A phenylalanine set among leucines, with charged residues at the edges of the patch, marks the site studied on an Hpt domain-containing protein from Zhongshania. All structures and effects on binding described here were computed, and none was measured.

Target sequence: MILDPLRVQDITQNKTKLITALAQLFLSELPDMINAVEHAFKQGDKKALSDNVHRLKSALGNFANSSYYQEVGALERNALEHDAAQWQQDWLTAKEKLNTLIIELKQMAGL

Starting minibinder, 69 residues: NPPPGAKAPADRRLLRAFMRRLLRRALASGDLEEIEQAEQAVYRIFMRLGGPTPEERRLIARARRVINQ

Predicted structure:
């Protein structure tokens, strides 16, 4: 499980409408954050890549388990001084886990 | 203690912005139960982060007026 249900419970106190609203807000913003990361990578803009991964990481801090949060943190740290092929491979691995998080969050929120 | 995503000042700023958007969306929905639940959570999170800013105080006050009619 990529989702940390205790973190969501801490924020929402298990209030059903708030869980749904929290999930909907995050999910509505997520495509733009993913697109921004991938665009910065394609452009070779390492500063924008670092900044955009940081934004994604910060949003994930509301939902993700500590291990996944740290994995995305490593992508942020490596964005400035990285082997592009290795960074891309690590990003694709993290993105698969992000897709899992989306499924888990939708299920928790009744979406 | 604070979530991992709230340890750095920049992360705290982004969390505040997210919580402000959450409460504004609740207010726009007109659903009193959603507004009340969002206000309680948002206020609690702002207090953990050192207290609400003046903008955040005004937003919370607006939500409370709607809840109390």

In the starting model, helix 1 of the binder laid F18 against target L22, L25 and F26. Helix 2 ran alongside the target segment from D10 to L18, and P4, in the binder's N-terminal loop, reached target R7 and Y69. Each step made substitutions in the baseline, meaning the best binder up to that point, and was compared with it.

The first step combined A10S and I45Y, and the predicted effect was strongly positive. In helix 1, A10 had only grazed target H54, whereas the serine formed a hydrogen bond with it. In helix 2, I45 had no lasting partner, but the longer tyrosine rested against target I11 and N62 and hydrogen-bonded to N62. These additions apparently outweighed the loss of the P4 backbone bond to target Y69 and of binder L22 packing against target L18. Both substitutions entered the baseline, with their separate contributions unresolved.

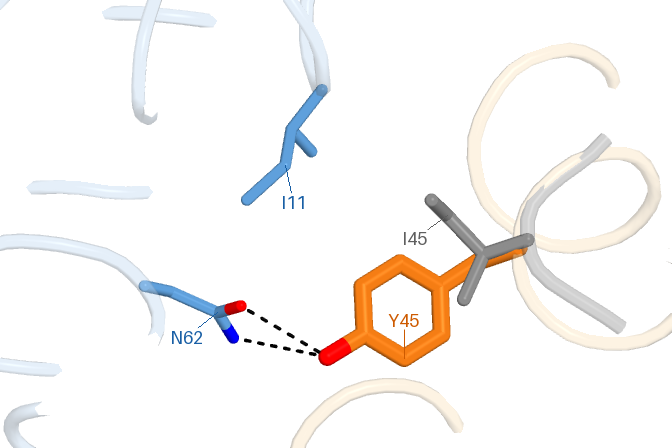
I45Y beside target I11 and N62, with the old side chain in gray, the new one in orange and target residues in blue. Only one of the repeated predictions is pictured each time, with dashes for its possible hydrogen bonds; the text goes by what most predictions agree on, which may be fewer bonds.

R25M with Q37F left the predicted stability of the complex about the same. In helix 1, methionine kept the arginine's contact with target L25 and exchanged Q24 for A21. In helix 2, phenylalanine lay against target K15 and L18 as glutamine had, but could not reproduce its hydrogen bond to the L18 backbone. Gains and losses elsewhere seemed to balance, and the baseline was retained.

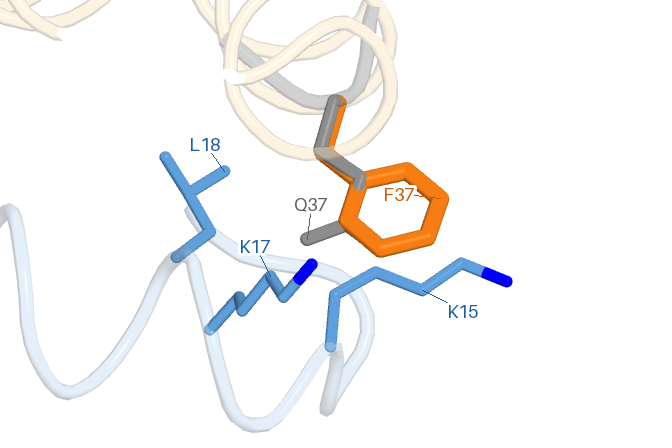
Q37F with target K15, K17 and L18.

The variant carrying L14A and R25F underperformed in silico and was set aside. L14 in helix 1 had packed against target R55 and S58, while the short alanine hardly reached S58. F25 preserved the contacts with target Q24 and L25 and added A21. Binder S10 and D11 both lost their hydrogen bonds to target H54, suggesting that the leucine's bulk had helped seat that end of the helix.

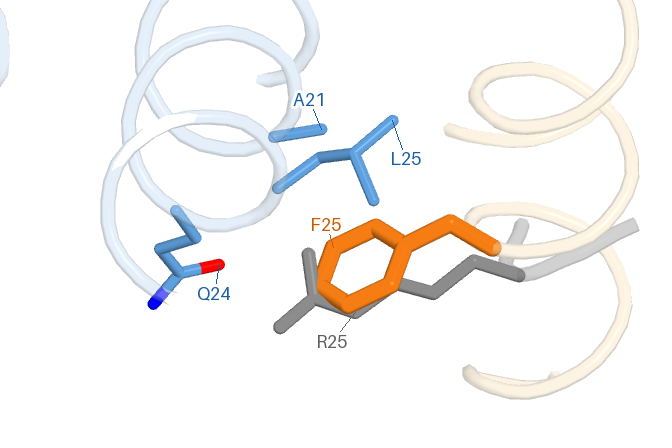
R25F with target A21, Q24 and L25.

P2R and R21K together had an essentially neutral predicted effect. Loop position 2 only brushed target R7, whether it held proline or arginine. In helix 1, lysine maintained the packing against target L25 and the salt bridge to E29, although it came near the like charge of target R55. Either basic side chain therefore appeared adequate at position 21. Neither substitution was kept.

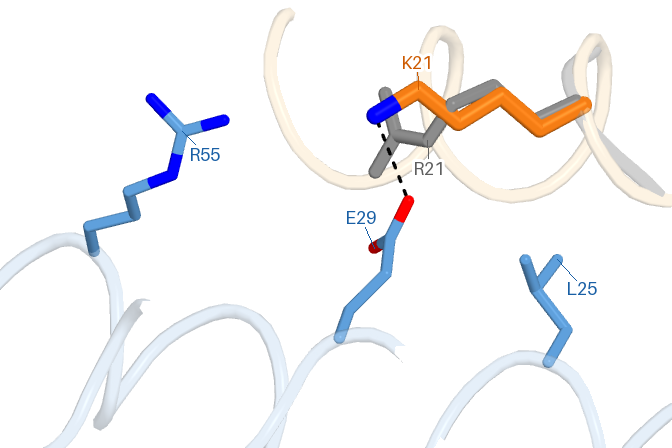
R21K with target L25, E29 and R55.

D11I paired with L14I was predicted to destabilize the complex severely. In the baseline, D11 hydrogen-bonded to target H54 and S58, and L14 lay against R55 and S58. The variant could not be placed reliably on the target, so its contacts were unknown. An isoleucine side chain cannot make the aspartate's hydrogen bonds, and its branching near the backbone may also have fitted position 14 poorly. The pair was dropped.

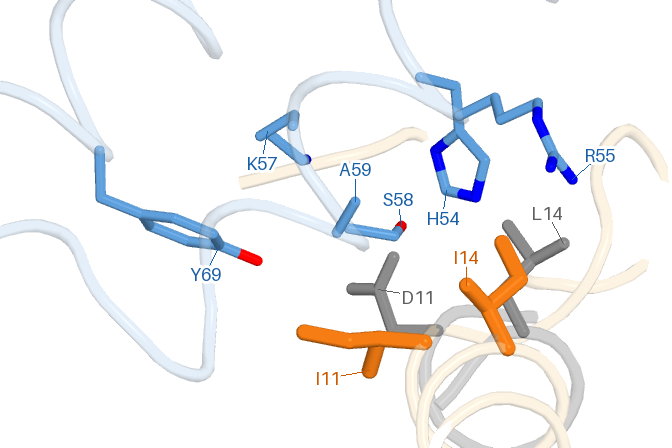
D11I and L14I with target H54, R55, K57, S58, A59 and Y69.

For F18D with A38L, the predicted effect was strongly negative, and no dependable binding geometry emerged. F18 had occupied the hydrophobic patch formed by target L22, L25, F26 and F63, while A38 in helix 2 sat at the edge of target L18. Burying a carboxylate in place of an aromatic ring was a likely cost, though crowding by the larger residue at position 38 could not be excluded. The baseline stood.

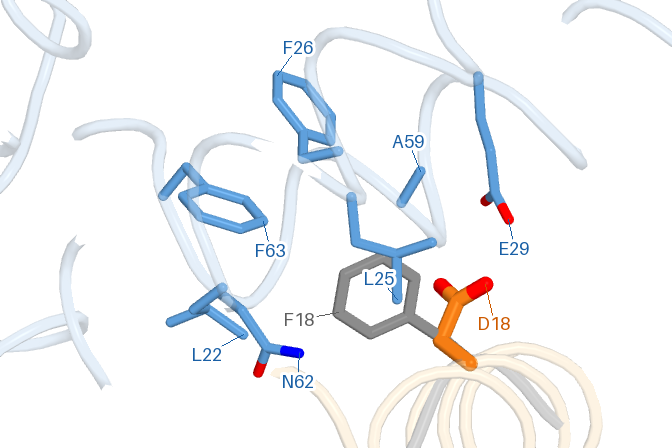
F18D, overlaid on the baseline pose, with target L22, L25, F26 and F63 among the residues drawn.

The next step made E33D and Q37E in helix 2 and performed on a par with the baseline in silico. The shorter aspartate gave up the salt bridge to target K17, and binder D31 and E34 also lost packing there. E37 retained the glutamine's contacts with target K15 and L18, including the backbone hydrogen bond. The salt bridge from position 33 thus seemed dispensable in this setting, but the pair was not carried forward.

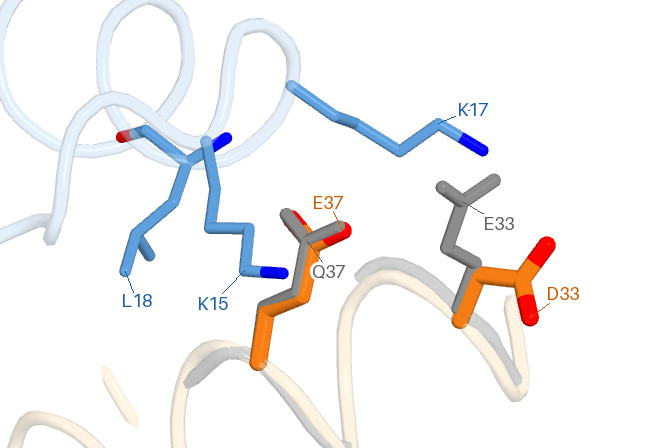
Q37E and E33D with target K15, K17 and L18.

G5L and L15S produced no appreciable change in predicted stability. In the loop, glycine had scarcely met target Y69, whereas leucine settled against G61. In helix 1, serine lost the marginal contacts of L15 with target S58 and N62. The loop also gained contacts with target R7 but released Y69, and binder Y45 lost its packing against target I11. This looked like an even exchange, and the baseline was unchanged.

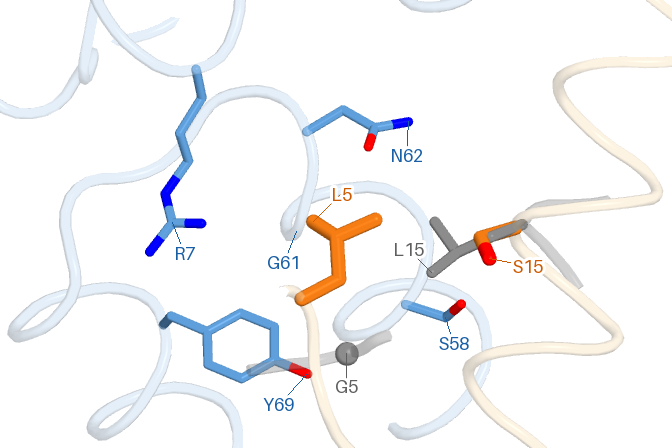
G5L and L15S with target R7, S58, G61, N62 and Y69.

With P4L and R44P, the binder underperformed by a wide margin in silico and had no well-defined position on the target. P4 had rested on target R7 and Y69. R44 had engaged target D10 through a salt bridge and a backbone hydrogen bond while lying against Q13. Proline can supply neither polar interaction and tends to disrupt helices, making its placement in helix 2 the more plausible cause. Both substitutions were discarded.

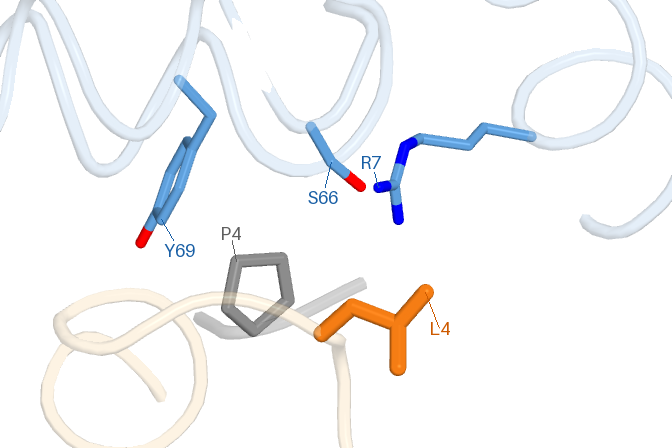
P4L, overlaid on the baseline pose, with target R7, S66 and Y69.

P4V combined with R21N was predicted to destabilize the complex greatly. Valine kept the contacts with target R7 and Y69, added G61, and hydrogen-bonded through its backbone to G61 and Y69. Asparagine still touched target L25 but lost the salt bridge to E29. Because the loop gained contacts and the earlier lysine at position 21 had been tolerated, the missing positive charge was the likelier explanation. The baseline remained in place.

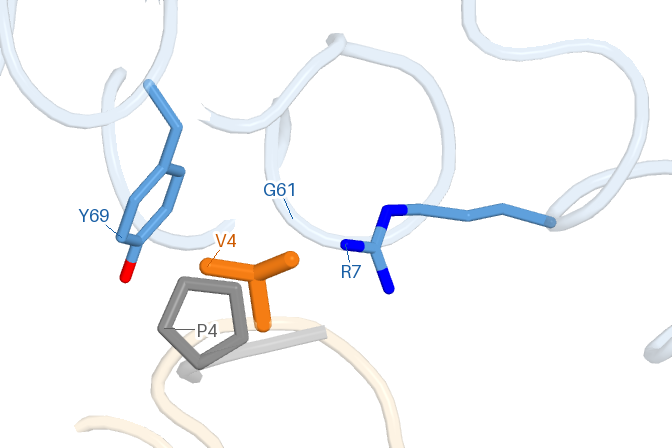
P4V with target R7, G61 and Y69.

F18W and A38K had a large negative predicted effect and were not adopted. The model offered no trustworthy arrangement of the two chains. Tryptophan is aromatic but may have been too bulky for the space F18 filled among target L22, L25, F26 and F63. Lysine, meanwhile, put a long, charged side chain where alanine had just reached target L18. Either change could have accounted for the outcome.

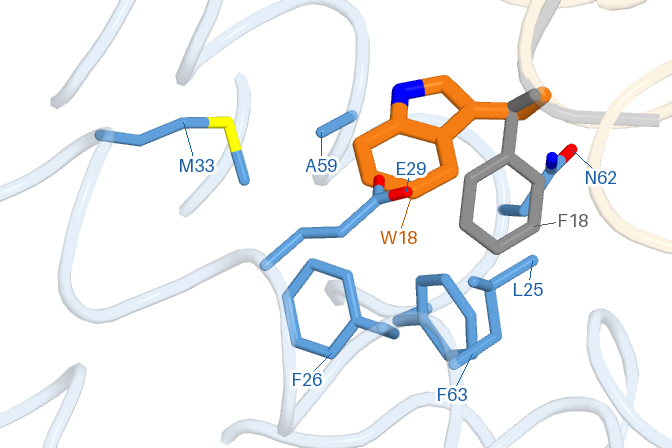
F18W, overlaid on the baseline pose, with surrounding target residues including L25, F26, M33 and F63.

L15E with Y45E roughly matched the baseline in silico. E15 found no persistent partner, at a position that had made little contact before. E45 exchanged the tyrosine's interactions with target I11 and N62 for a salt bridge to R7, close to the like charge of target D10. Binder S10 also lost its hydrogen bond to target H54. The new salt bridge may have offset these losses, but the baseline kept L15 and Y45.

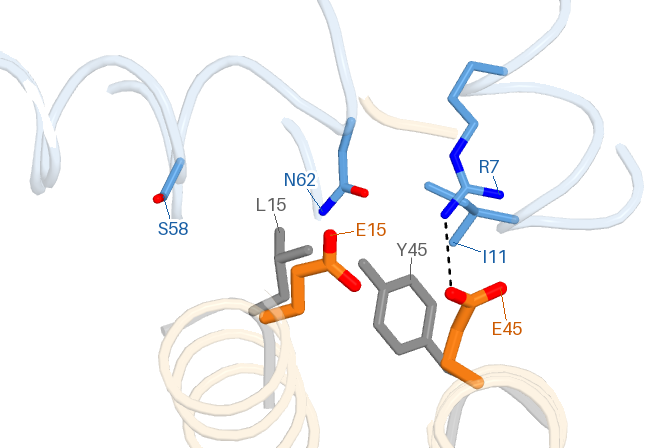
Y45E and L15E with target R7, I11, S58 and N62.

The step introducing D31L and E34G was predicted to be strongly destabilizing, and it yielded no reliable model of the interface. D31, in the loop between the helices, had formed a salt bridge with target K17, while E34 had packed against K17 and A21. Leucine removed the charge, and glycine removed the packing side chain and may have loosened the start of helix 2. Neither was retained.

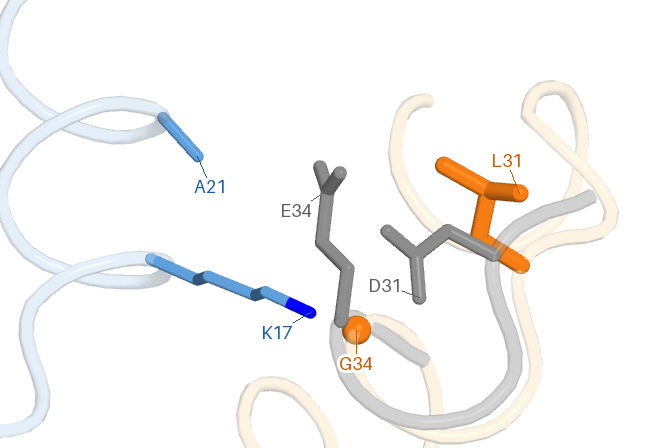
E34G and D31L with target K17 and A21.

R25W together with E34D underperformed badly in silico. Tryptophan contacted target K17 and A21 in place of Q24 and L25, while aspartate traded the glutamate's packing on K17 and A21 for a salt bridge to K17. Binder F18 lost target L22 and F63 and met E29 and A59 instead. This suggested that the pair had shifted helix 1 away from its seat on the hydrophobic patch, and the variant was rejected.

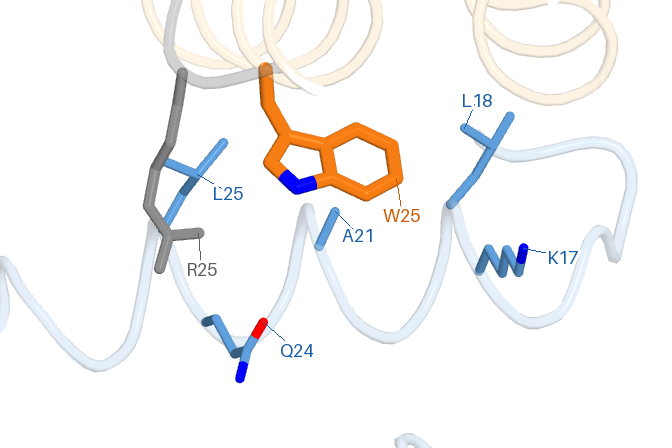
R25W with target K17, L18, A21, Q24 and L25.

The predicted effect of F18Y with E34Q was sharply negative, leaving the baseline as it was. No bound arrangement could be assigned with confidence. Tyrosine would bring a hydroxyl into the nonpolar surroundings of target L22, L25, F26 and F63, where it might lack both room and a partner. Glutamine, however, also removed a negative charge near target K17, so the result could not be attributed to position 18 alone.

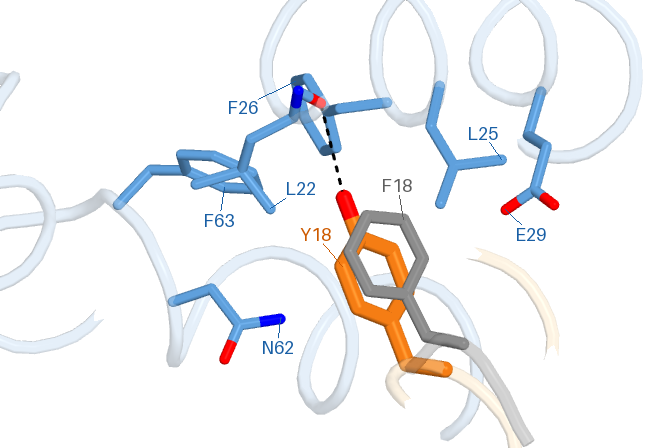
F18Y with target L22, L25, F26, E29, N62 and F63.

P4Y and L15Q were predicted to leave stability largely unaltered. Tyrosine added target G61 to the proline's contacts with R7 and Y69. Glutamine hydrogen-bonded to target N62 and the S58 backbone, both of which leucine had only skimmed. In return, binder D11 lost its hydrogen bond to target S58, F18 lost target F63, and Y45 lost target I11. The changes apparently cancelled, and the pair was not taken forward.

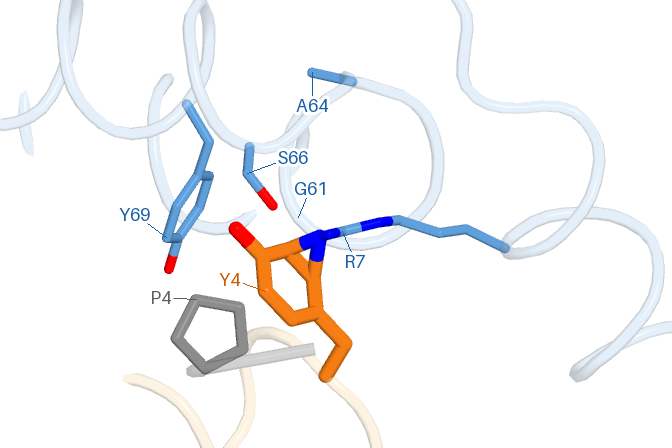
P4Y with target R7, G61, A64, S66 and Y69, with the baseline binder overlaid on the variant's pose.

P4Y paired with E34L was predicted to stabilize the complex. Here Y4 lay against target G61, N65 and S66 as well as R7 and Y69, and it hydrogen-bonded to R7 and the S66 backbone. Its own backbone also bonded to that of G61. L34 kept the glutamate's contacts with target K17 and A21 and reached L18, a suitable neighbor for a nonpolar side chain. Since P4Y had been neutral alongside L15Q, the gain could have come from the leucine, the better-seated loop or both. This variant became the baseline.

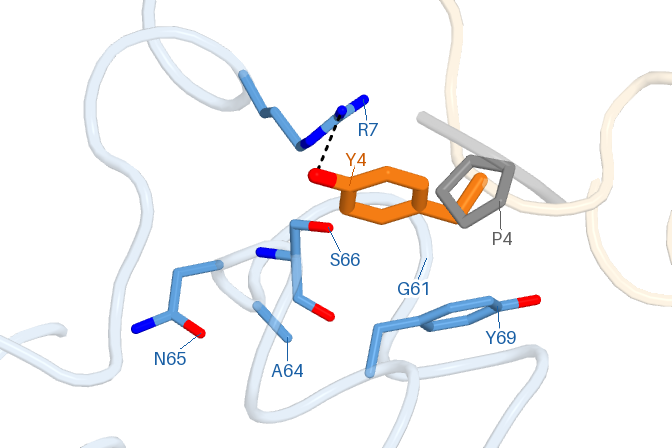
P4Y with target R7, G61, A64, N65, S66 and Y69.

Against that baseline, F18V with Y45H had a strongly negative predicted effect. The small valine lost target L22, L25, F26 and F63 and touched only N62. Histidine gave up the tyrosine's hold on N62, instead packing against target D10 and I11 and hydrogen-bonding to their backbones. The binder's N-terminal loop also lost hydrogen bonds to target R7 and G61. Vacating the hydrophobic patch was probably the main cost, and neither substitution was kept.

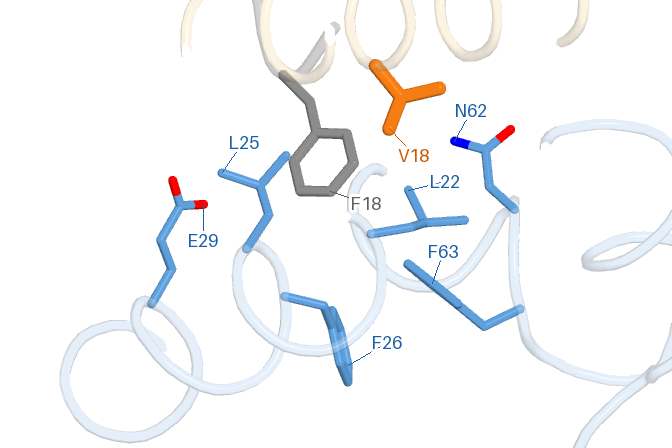
F18V with target L22, L25, F26, E29, N62 and F63.

The combination of L15I and Q37K greatly underperformed in silico and was not adopted. Isoleucine made no sustained contact where leucine had lightly touched target S58 and N62. Lysine remained against target K15 and L18, but lost the hydrogen bond to the L18 backbone and placed a positive charge beside K15. Phenylalanine at position 37 had lost the same bond without an evident penalty, and glutamate had been tolerated, so charge repulsion was the more consistent explanation.

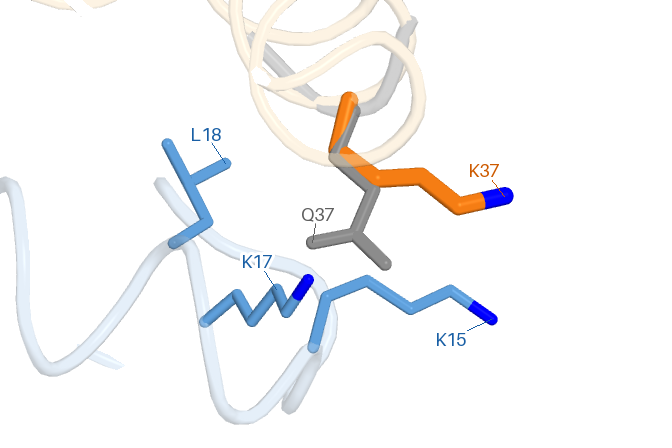
Q37K with target K15, K17 and L18.

The best design in the series carried P4Y, A10S, E34L and I45Y. It far outperformed the starting binder in silico, and its interface was predicted with confidence.

Final sequence: NPPYGAKAPSDRRLLRAFMRRLLRRALASGDLELIEQAEQAVYRYFMRLGGPTPEERRLIARARRVINQ

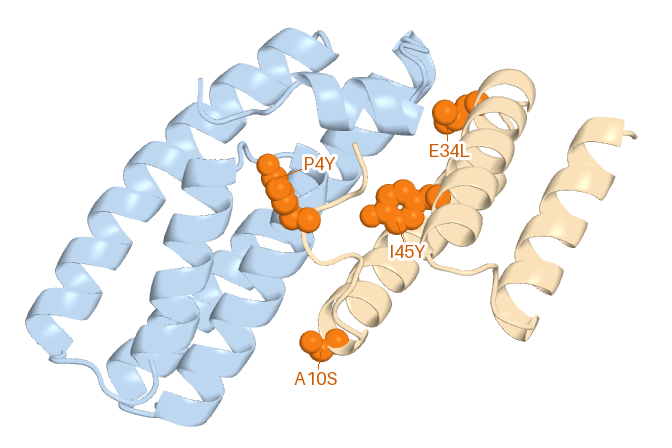
The final complex, with the target in pale blue, the binder in pale orange and the side chains that differ from the start as orange spheres.

Overall, the predictions favored a binder with phenylalanine at position 18, set among target L22, L25, F26 and F63 and flanked by the binder's own L22. Every variant with a smaller, larger or more polar residue at 18 fared much worse, although each also carried a second substitution. Along the rest of helix 1, they favored short hydrogen-bonding residues at 10 and 11 facing target H54, leucine at 14 against target R55 and S58, and a positive charge at 21 for target E29. The best model also had tyrosine at 4 reaching target R7, G61 and S66, leucine at 34 against target L18 and A21, and tyrosine at 45 beside target I11 and N62. It retained aspartate at 31 for target K17 and arginine at 44 for target D10.

Binder positions 2, 5, 15 and 33 accepted at least some changes with little predicted consequence. With the caution that all substitutions were assessed in pairs, the predictions argued against a positive charge at 37 next to target K15, proline or glycine at the contact positions of helix 2, large side chains at 38, and changes that draw F18 away from its hydrophobic patch.